This site poses a problem of mixed chemistry. A strand bearing both oily and charged side chains runs beside loops of polar and aromatic residues, and a binder has to replace the water around these groups without leaving charges or hydrogen bonds unsatisfied. The target is a farnesoic acid O-methyl transferase domain-containing protein from Hermetia illucens, possibly just one domain of it. All structures and binding effects here are computed, so experiments might show something different.

Target sequence: MSKLATCNEFVTDSKECEHYFPLDYMKNYRSEKYSLYFKLYVFSYHDANLVLSNTKSGADCRVVIGGWSNTLSVLHCNGKDLDKTSIKNITSPMWPIPVVIRQTVCGWLDISIPGIAEPLLTANVGNLNFNYICLFAYGSTNRWFYNCTEEEDNFYESRSNNCTIFSEFRRIEGSQTKKQSDNCNN

Starting minibinder, 65 residues: MSLDEIMAERGREALSELRRRFPDAPFDVLLSKERDSRSMRIRFVDNGDKYEFRLRIENRDRRRQ

This is the structural model for those sequences.
């Protein structure tokens, strides 16, 4: 089992949101183009779940990555399924899956898995404003890593002889893609 | 543990997980050894999609690069 030494770690098996983190804890980058931009890593057998919310107790958007026994991912906001993607086996308990979350200032929300699907899920969520994230699970233990240093491609596990361990799983070619929204003109 | 021993342990774990997730895919495995690192690359095709897993183990650098 590997450990990302530059990151904070949160481990949960809860089926519900119990702990909301301010997005400032996630090295959230804000700019003229993006109201939300940050990166997480997760180890999971299935159902890497999160909520984006304006408040500490809400659930404005729910994201399921690798739900239904690691077969389907869903973006659900305000009672509606806004996007679904049927990439199987997207999560793993043995190596970290990078998750990039971004929102443009005009409301395009993207969930991307670098190297696998960029984006995995995408929709316009209008003027939803997110201040908190909740990380949770469903039927397995999830290990989330956040607030990592700027060395995004390096995963680190220290042993008694000072070794660094890096792993990466990616889809080099595939039949299914979505396009990220990259401007607010429309 | 030595770099070789760590690569053997982590490589077996990765191969076992990939075989569990992709039981019918033949894996193309490449190992590389350098003075201060070991690398493994596993490539395969599953349902028309081409995949790559990489594992790299290296001695920690004392100085920031």
């Amino acid at each position: 089992m590997s450990k990302l030494a530059t990151c904070n770690e949160f481990v949960t098996d809860s089926k519900e949101c119990e702990h909301y983190f301010p997005l400032d804890y996630m090295k959230n980058y804000r700019s003229e183009k993006y109201s939300l931009y940050f990166k997480l890593y997760v180890f999971s057998y299935h159902d890497a779940n999160l909520v984006l919310s304006n408040t500490k107790s809400g659930a404005d958007c729910r994201v399921v990555i690798g739900g239904w026994s690691n077969t389907l991912s869903v973006l659900h906001c305000n009672g509606k399924d806004l996007d679904k993607t049927s990439i199987k086996n997207i999560t793993s308990p043995m190596w970290p899956i990078p998750v990039v979350i971004r929102q443009t200032v005009c409301g395009w929300l993207d969930i991307s898995i670098p190297g696998i699907a960029e984006p995995l899920l995408t929709a316009n969520v209008g003027n939803l404003n997110f201040n908190y994230i909740c990380l949770f699970a469903y039927g397995s233990t999830n290990r989330w890593f956040y607030n990592c240093t700027e060395e995004e491609d390096n995963f680190y596990e220290s042993r008694s002889n000072n070794c660094t361990i890096f792993s990466e799983f990616r889809r080099i070619e595939g039949s299914q893609t979505k396009k990220q929204s990259d401007n607010c003109n429309n | 543990m030595s770099l070789d021993e760590i690569m053997a342990e982590r490589g077996r774990e990765a191969l076992s997980e990939l075989r569990r997730r992709f039981p019918d895919a033949p894996f193309d495995v490449l190992l590389s050894k350098e003075r201060d690192s070991r690398s493994m690359r596993i490539r395969f095709v599953d349902n028309g999609d081409k995949y790559e897993f990489r594992l790299r183990i290296e001695n920690r650098d004392r100085r920031r690069q």

The binder's third strand pairs with the target's strand from Cys163 to Glu173, while its first helix faces the loop around Trp95. Mutations always refer to the binder, and each mutant is made from, and compared with, the best design so far.

## Mutant 1

What do Glu17Thr and Asp49Leu do together? The helix residue Glu17 hydrogen-bonds to the target's Ser92 and rests on Pro93, Met94 and Trp95. On the third strand, Asp49 meets the target's Arg171 and Gly174 and hydrogen-bonds to the Ser175 backbone.

Result: Computed binding goes down, and the model cannot place the binder with confidence. Threonine may be too short to cover the loop, and leucine cannot make aspartate's hydrogen bond. The starting design stays.

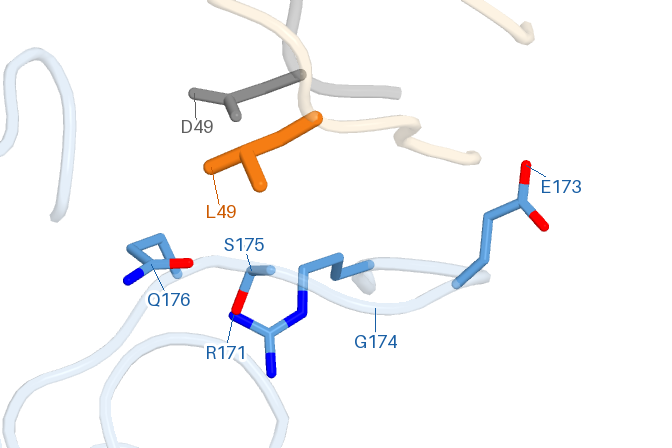
Asp49Leu near the target's Arg171, Gly174 and Ser175, with the old side chain gray, the new one orange and target residues blue. In every panel, a dashed line is a polar contact in that particular model; a bond that most other predictions lack is treated as absent in the text.

## Mutant 2

How does the binder respond to Arg10Ala, Phe44Lys and Leu55Ile? Arg10, in the helix, forms a salt bridge with the target's Glu157 but also lies near its like-charged Arg159. Phe44, on the second strand, touches the target's Phe169, while Leu55 only grazes the paired strand.

Result: No reliable complex emerges, and computed binding falls. One possible cost is putting a charge where aromatic rings had met.

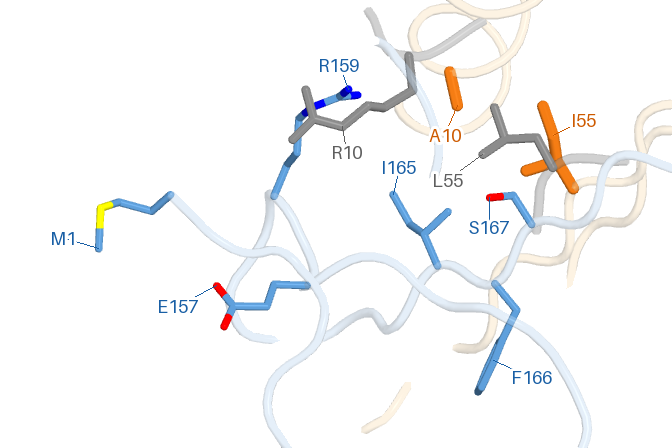
Arg10Ala and Leu55Ile with the target's Glu157, Arg159 and Ile165 to Ser167.

## Mutant 3

What follows from Glu17Lys with Phe53Ser? The first reverses the charge beside the target's Ser92. The second replaces a third-strand ring lying against the target's Trp95 and Ser167 to Phe169.

Result: Computed binding drops, with the pose uncertain. Serine probably leaves a gap between the target's aromatic residues, though the lysine may also matter.

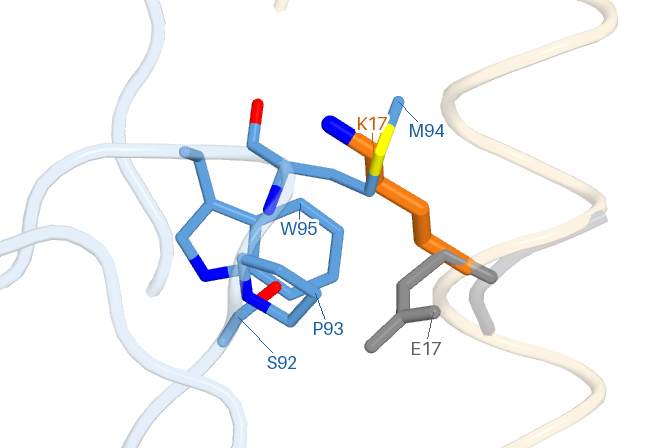
Glu17Lys, laid onto the earlier pose, beside the target's Ser92 to Trp95.

## Mutant 4

What is the effect of Met1Tyr, Phe44Tyr and Gly48Thr? The Met1 backbone hydrogen-bonds to the target's Asn161, Phe44 contacts its Phe169, and Gly48, in a loop, just brushes its Glu173.

Result: This combination lowers computed binding and has no dependable pose. Contacts offer no clear explanation, although threonine may fit poorly in a turn that held glycine.

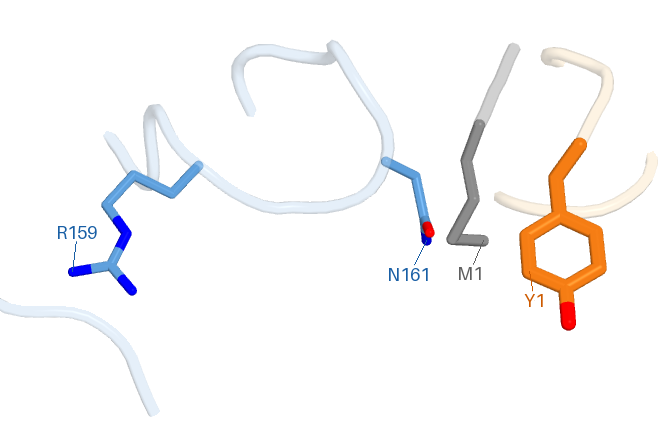
Met1Tyr near the target's Arg159 and Asn161.

## Mutant 5

Where do Arg21Asn, Asp49Tyr and Leu55Thr lead? Arg21 leans from the helix onto the target's Asn89, Asp49 sits by its Arg171 and Ser175, and Leu55 makes little contact.

Result: Down goes computed binding, without a trustworthy placement. Removing the acid beside the target's arginine could contribute, but the three mutations cannot be separated.

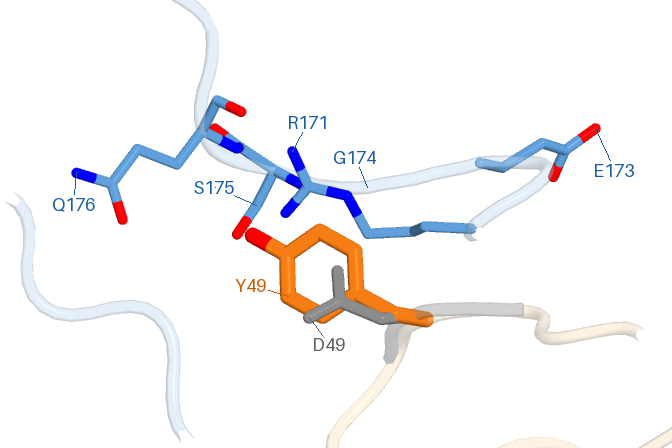
Asp49Tyr, laid onto the earlier pose, near the target's Arg171 and Glu173 to Gln176.

## Mutant 6

How do Leu18Gln, Arg21Lys and Glu58Ile fare? The helix residue Leu18 nestles against the target's Trp95 and Phe169, and Arg21 touches its Asn89. Glu58 pairs with the target's Thr164 through the backbone.

Result: The model finds no convincing arrangement, and computed binding declines. A polar amide is plausibly a poor substitute for leucine between aromatic rings.

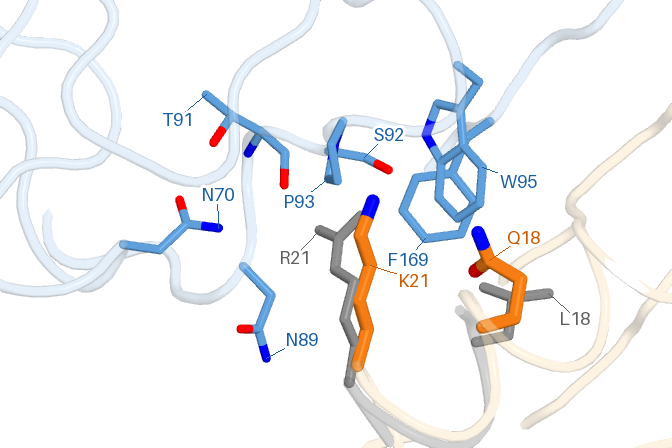
Arg21Lys and Leu18Gln, laid onto the earlier pose, with the target's Asn89, Trp95 and Phe169.

## Mutant 7

What happens with Ile6Val, Asp49Phe and Arg54Leu? Ile6, early in the helix, touches the target's Cys163. Asp49 hydrogen-bonds to the target's Ser175, and Arg54 pairs backbone to backbone with its Glu168.

Result: Computed binding is lower, and the binder's position is unresolved. Two charged residues become oily along a strand facing charged target residues, which may be a mismatch.

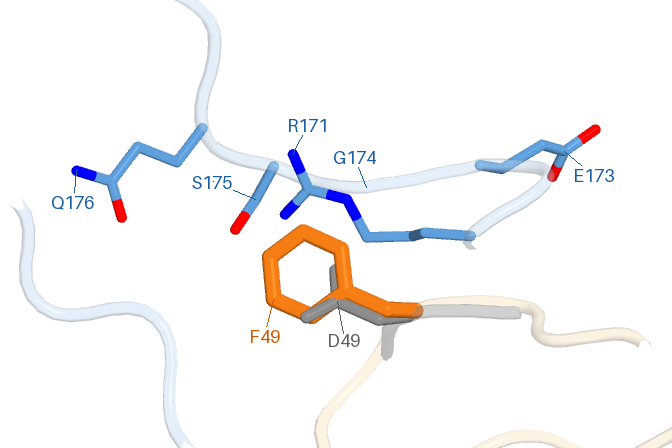
Asp49Phe, laid onto the earlier pose, near the target's Arg171, Gly174 and Ser175.

## Mutant 8

What comes of changing the helix with Arg10Ser and Arg21Tyr? These arginines meet the target's Glu157 and Asn89, respectively.

Result: Computed binding goes down. With no credible pose to inspect, the contacts do not reveal why.

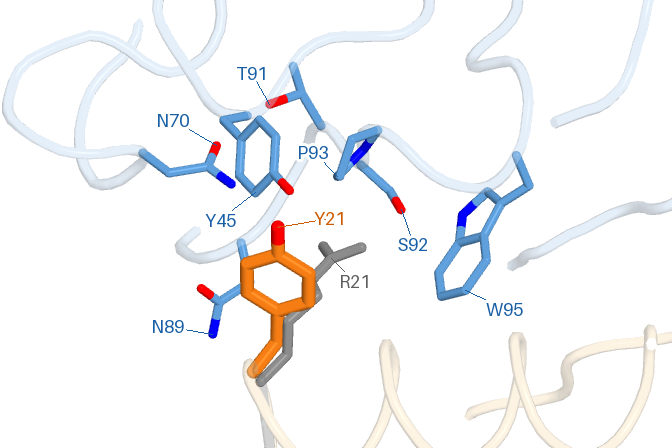
Arg21Tyr, laid onto the earlier pose, near the target's Tyr45, Asn89 and Trp95.

## Mutant 9

What do Leu18Ala, Phe44Trp and Arg54Ile bring? Leu18 and Phe44 both touch the target's Phe169, with Leu18 also reaching Trp95. Arg54 is backbone-paired with the target's Glu168.

Result: They reduce computed binding and leave the docking in doubt. Shrinking one neighbor of Phe169 while enlarging another may spoil the fit around it.

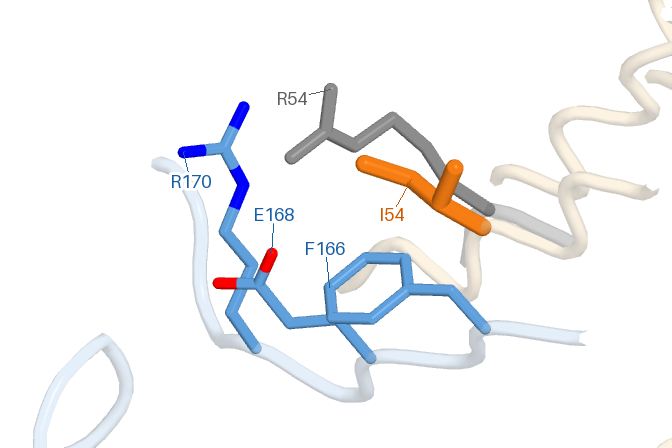
Arg54Ile opposite the target's Phe166, Glu168 and Arg170.

## Mutant 10

How do Met1Leu, Glu13Lys and Asp49Leu compare? Met1 bonds through its backbone to the target's Asn161, Glu13 in the helix rests on its Met94, and Asp49 lies against its Arg171.

Result: Computed binding decreases, again without a firm pose. Every mutant with a hydrophobic or aromatic residue at 49 has lost ground, suggesting that aspartate suits this polar spot, though it is never changed alone.

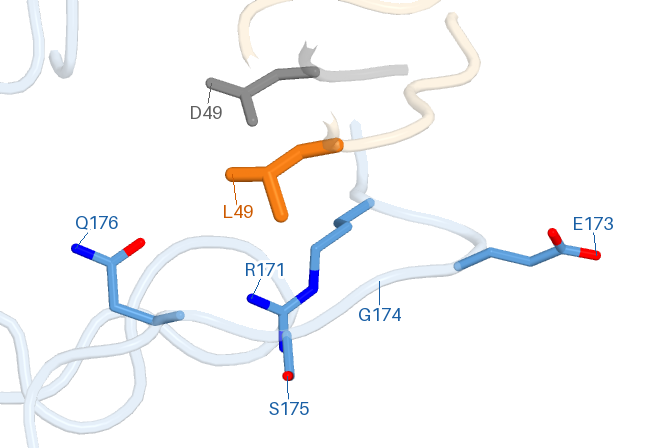
Asp49Leu beside the target's Arg171 and Glu173 to Gln176.

## Mutant 11

What about Arg10His with Glu17Met? Arg10 pairs with the target's Glu157, and Glu17 spans its loop from Ser92 to Trp95.

Result: The complex is poorly defined and computed binding falls. Methionine is unlikely to replace the hydrogen bond to Ser92, but the histidine could equally be responsible.

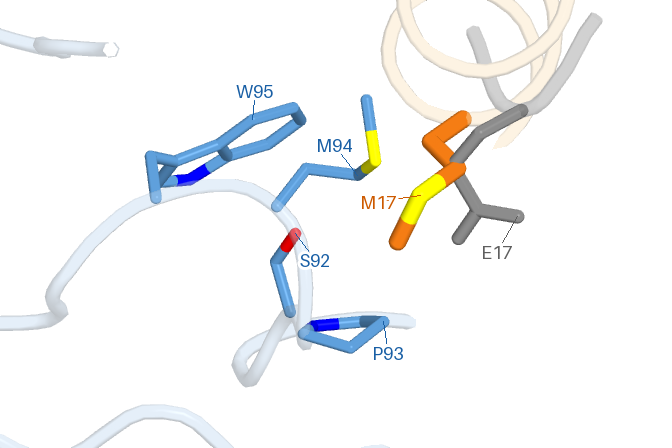
Glu17Met against the target's Ser92, Pro93, Met94 and Trp95.

## Mutant 12

What do the charge reversals Arg10Glu and Glu52Lys do? Arg10 has its salt bridge to the target's Glu157. Glu52, on the third strand, makes both a salt bridge and backbone bonds with the target's Arg170, and touches its Ile172.

Result: Computed binding drops, and no placement stands out. Each mutation could turn an attraction into a repulsion.

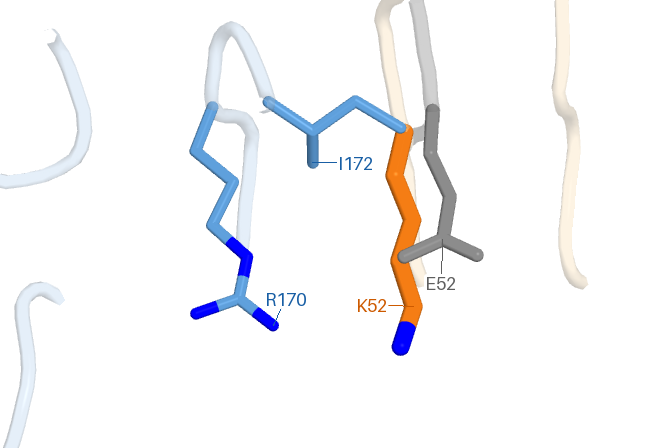
Glu52Lys near the target's Arg170 and Ile172.

## Mutant 13

What results from Phe22Gly, Phe53Glu and Arg56Thr? Phe22, just past the helix, contacts the target's Asn89 and Phe169, and Phe53 meets its Trp95 and Phe169. Arg56 lies on the target's Phe166 and pairs with its backbone.

Result: Computed binding goes down with no assured pose, so the starting design is still the best so far. Losing two rings probably strips much of the nonpolar cover from Phe169.

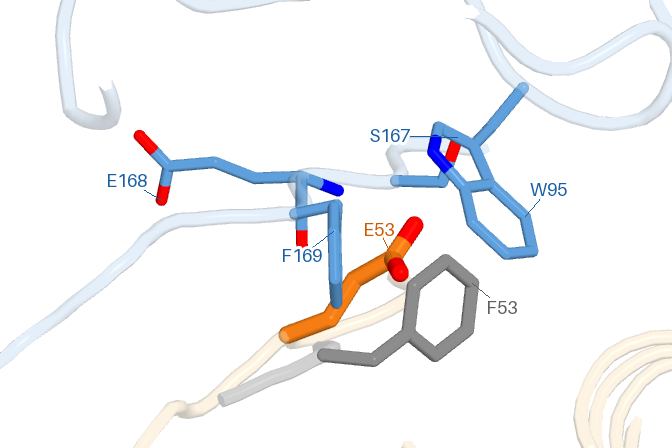
Phe53Glu, laid onto the earlier pose, by the target's Trp95 and Ser167 to Phe169.

## Mutant 14

How does the design take Glu17Trp, Tyr51Trp and Arg56Leu? Glu17 covers the target's Ser92 to Trp95. On the third strand, Tyr51 touches the target's Phe169 and Arg171, and Arg56 its Phe166.

Result: Computed binding goes up by a large margin, and all three mutations are carried forward. Trp17 keeps the loop contacts and a hydrogen bond to Ser92 while also reaching the target's Tyr45. Trp51 adds the target's Ile87, Ile116 and Arg170, and Leu56 preserves the contacts with Phe166.

The broad indole rings likely bury more nonpolar surface, and at 17 tryptophan offers a breadth that threonine, lysine and methionine lack. Still, no single mutation can claim the gain. Elsewhere, binder Ile57 now touches the target's Cys163. Met1 loses its hydrogen bond, and Arg10 loses both its salt bridge and its closeness to Arg159, so those bonds appear dispensable.

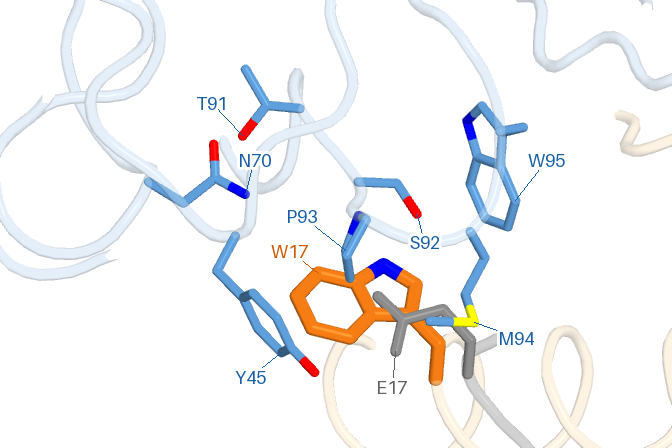
Glu17Trp with the target's Tyr45 and Ser92 to Trp95.

## Mutant 15

What do Ile6Val and Arg60Asn do to this design? Here Ile6 touches the target's Asn161 and Cys163. Arg60, just beyond the third strand, forms a salt bridge with the target's Glu157, lies against its Asn162 and Cys163, and backbone-pairs with Asn162.

Result: Computed binding goes down sharply, and neither mutation is kept. Val6 touches the target's Ile165 instead. Asn60 retains the backbone pairing and hydrogen-bonds to the target's Thr164, but loses arginine's salt bridge and packing. Binder Leu18 picks up contact with Phe169, while Trp17 loses its bond to Ser92. The shorter side chains probably hold this end of the site less well.

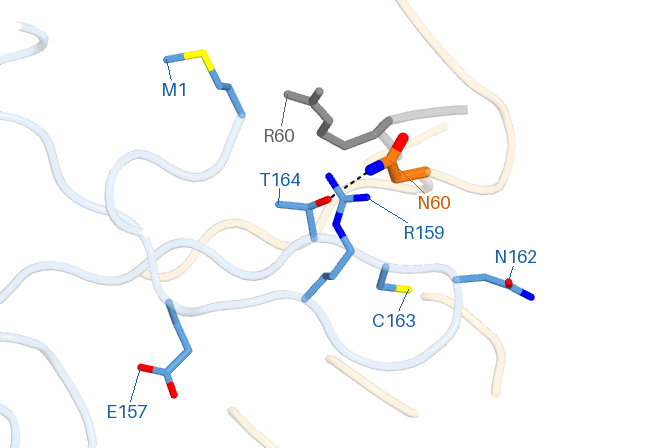
Arg60Asn among the target's Glu157, Asn162, Cys163 and Thr164.

## Mutant 16

What changes with Arg21Gly and Lys50Val? Arg21 now rests on the target's Asn89, with a backbone hydrogen bond to it. Lys50, on the third strand, lies against and backbone-pairs with the target's Ile172 and Glu173, forming a salt bridge with the latter.

Result: Computed binding goes up, and both mutations are kept. Gly21 scarcely reaches the target's Lys88 and Asn89, but Trp17 gains packing and a hydrogen bond with Asn89, and Leu18 gains contact with Phe169. Val50 keeps the pairing and packing without the salt bridge.

Glycine may give the tryptophan room, an opportunity the earlier mutants at 21 lacked because they still had Glu17. Valine's preference for strands may also steady the pairing. Either could account for the gain.

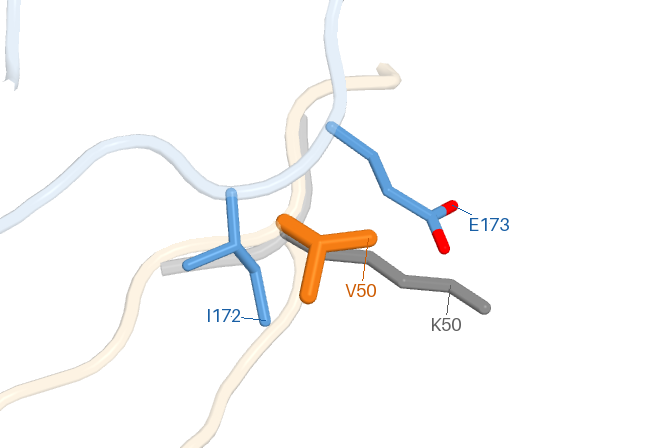
Lys50Val against the target's Ile172 and Glu173.

## What the predictions favor

The best design overall is mutant 16, carrying Glu17Trp, Arg21Gly, Lys50Val, Tyr51Trp and Arg56Leu. Its computed binding is far above the start's, and its interface is modelled with confidence.

Final sequence: MSLDEIMAERGREALSWLRRGFPDAPFDVLLSKERDSRSMRIRFVDNGDVWEFRLLIENRDRRRQ

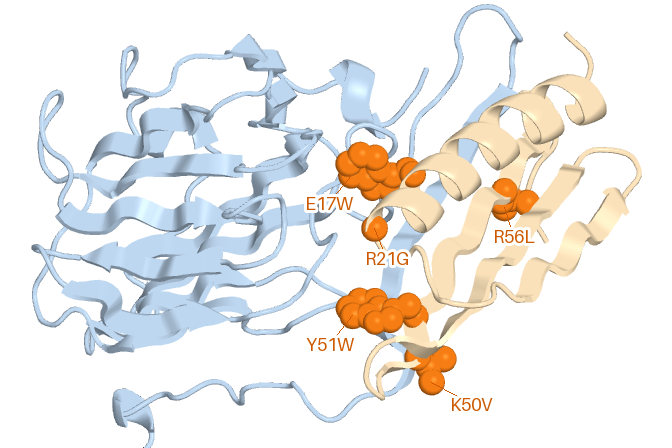
The whole final complex, with the target pale blue, the binder pale orange and side chains that differ from the start as orange spheres.

The predictions favor a binder that pairs its backbone with the target from Asn162 to Glu173, using positions 50, 52, 54, 56, 58 and 60. Valine at 50 and leucine at 56 suit the neighboring target residues Ile172 and Phe166. Binder Leu18, Phe44, Trp51 and Phe53 provide a nonpolar surround for the target's Phe169, with Leu18 and Phe53 also covering Trp95. Position 17 appears to suit a large ring able to hydrogen-bond to the target's loop, perhaps helped by a small residue at 21.

At the ends of the site, the predictions favor keeping Asp49, which in the final model forms a salt bridge with the target's Arg171, along with Ile6 and the long Arg60 near its Cys163. Individual salt bridges come and go, including Arg60's, so packing and backbone pairing look like the steadier foundation. Although every mutation is tested in combination, the pattern argues against small or polar residues at 18 and 53, replacing Phe44, oily residues at 49 or 54, a positive charge at 52, and shortening 6 and 60 together.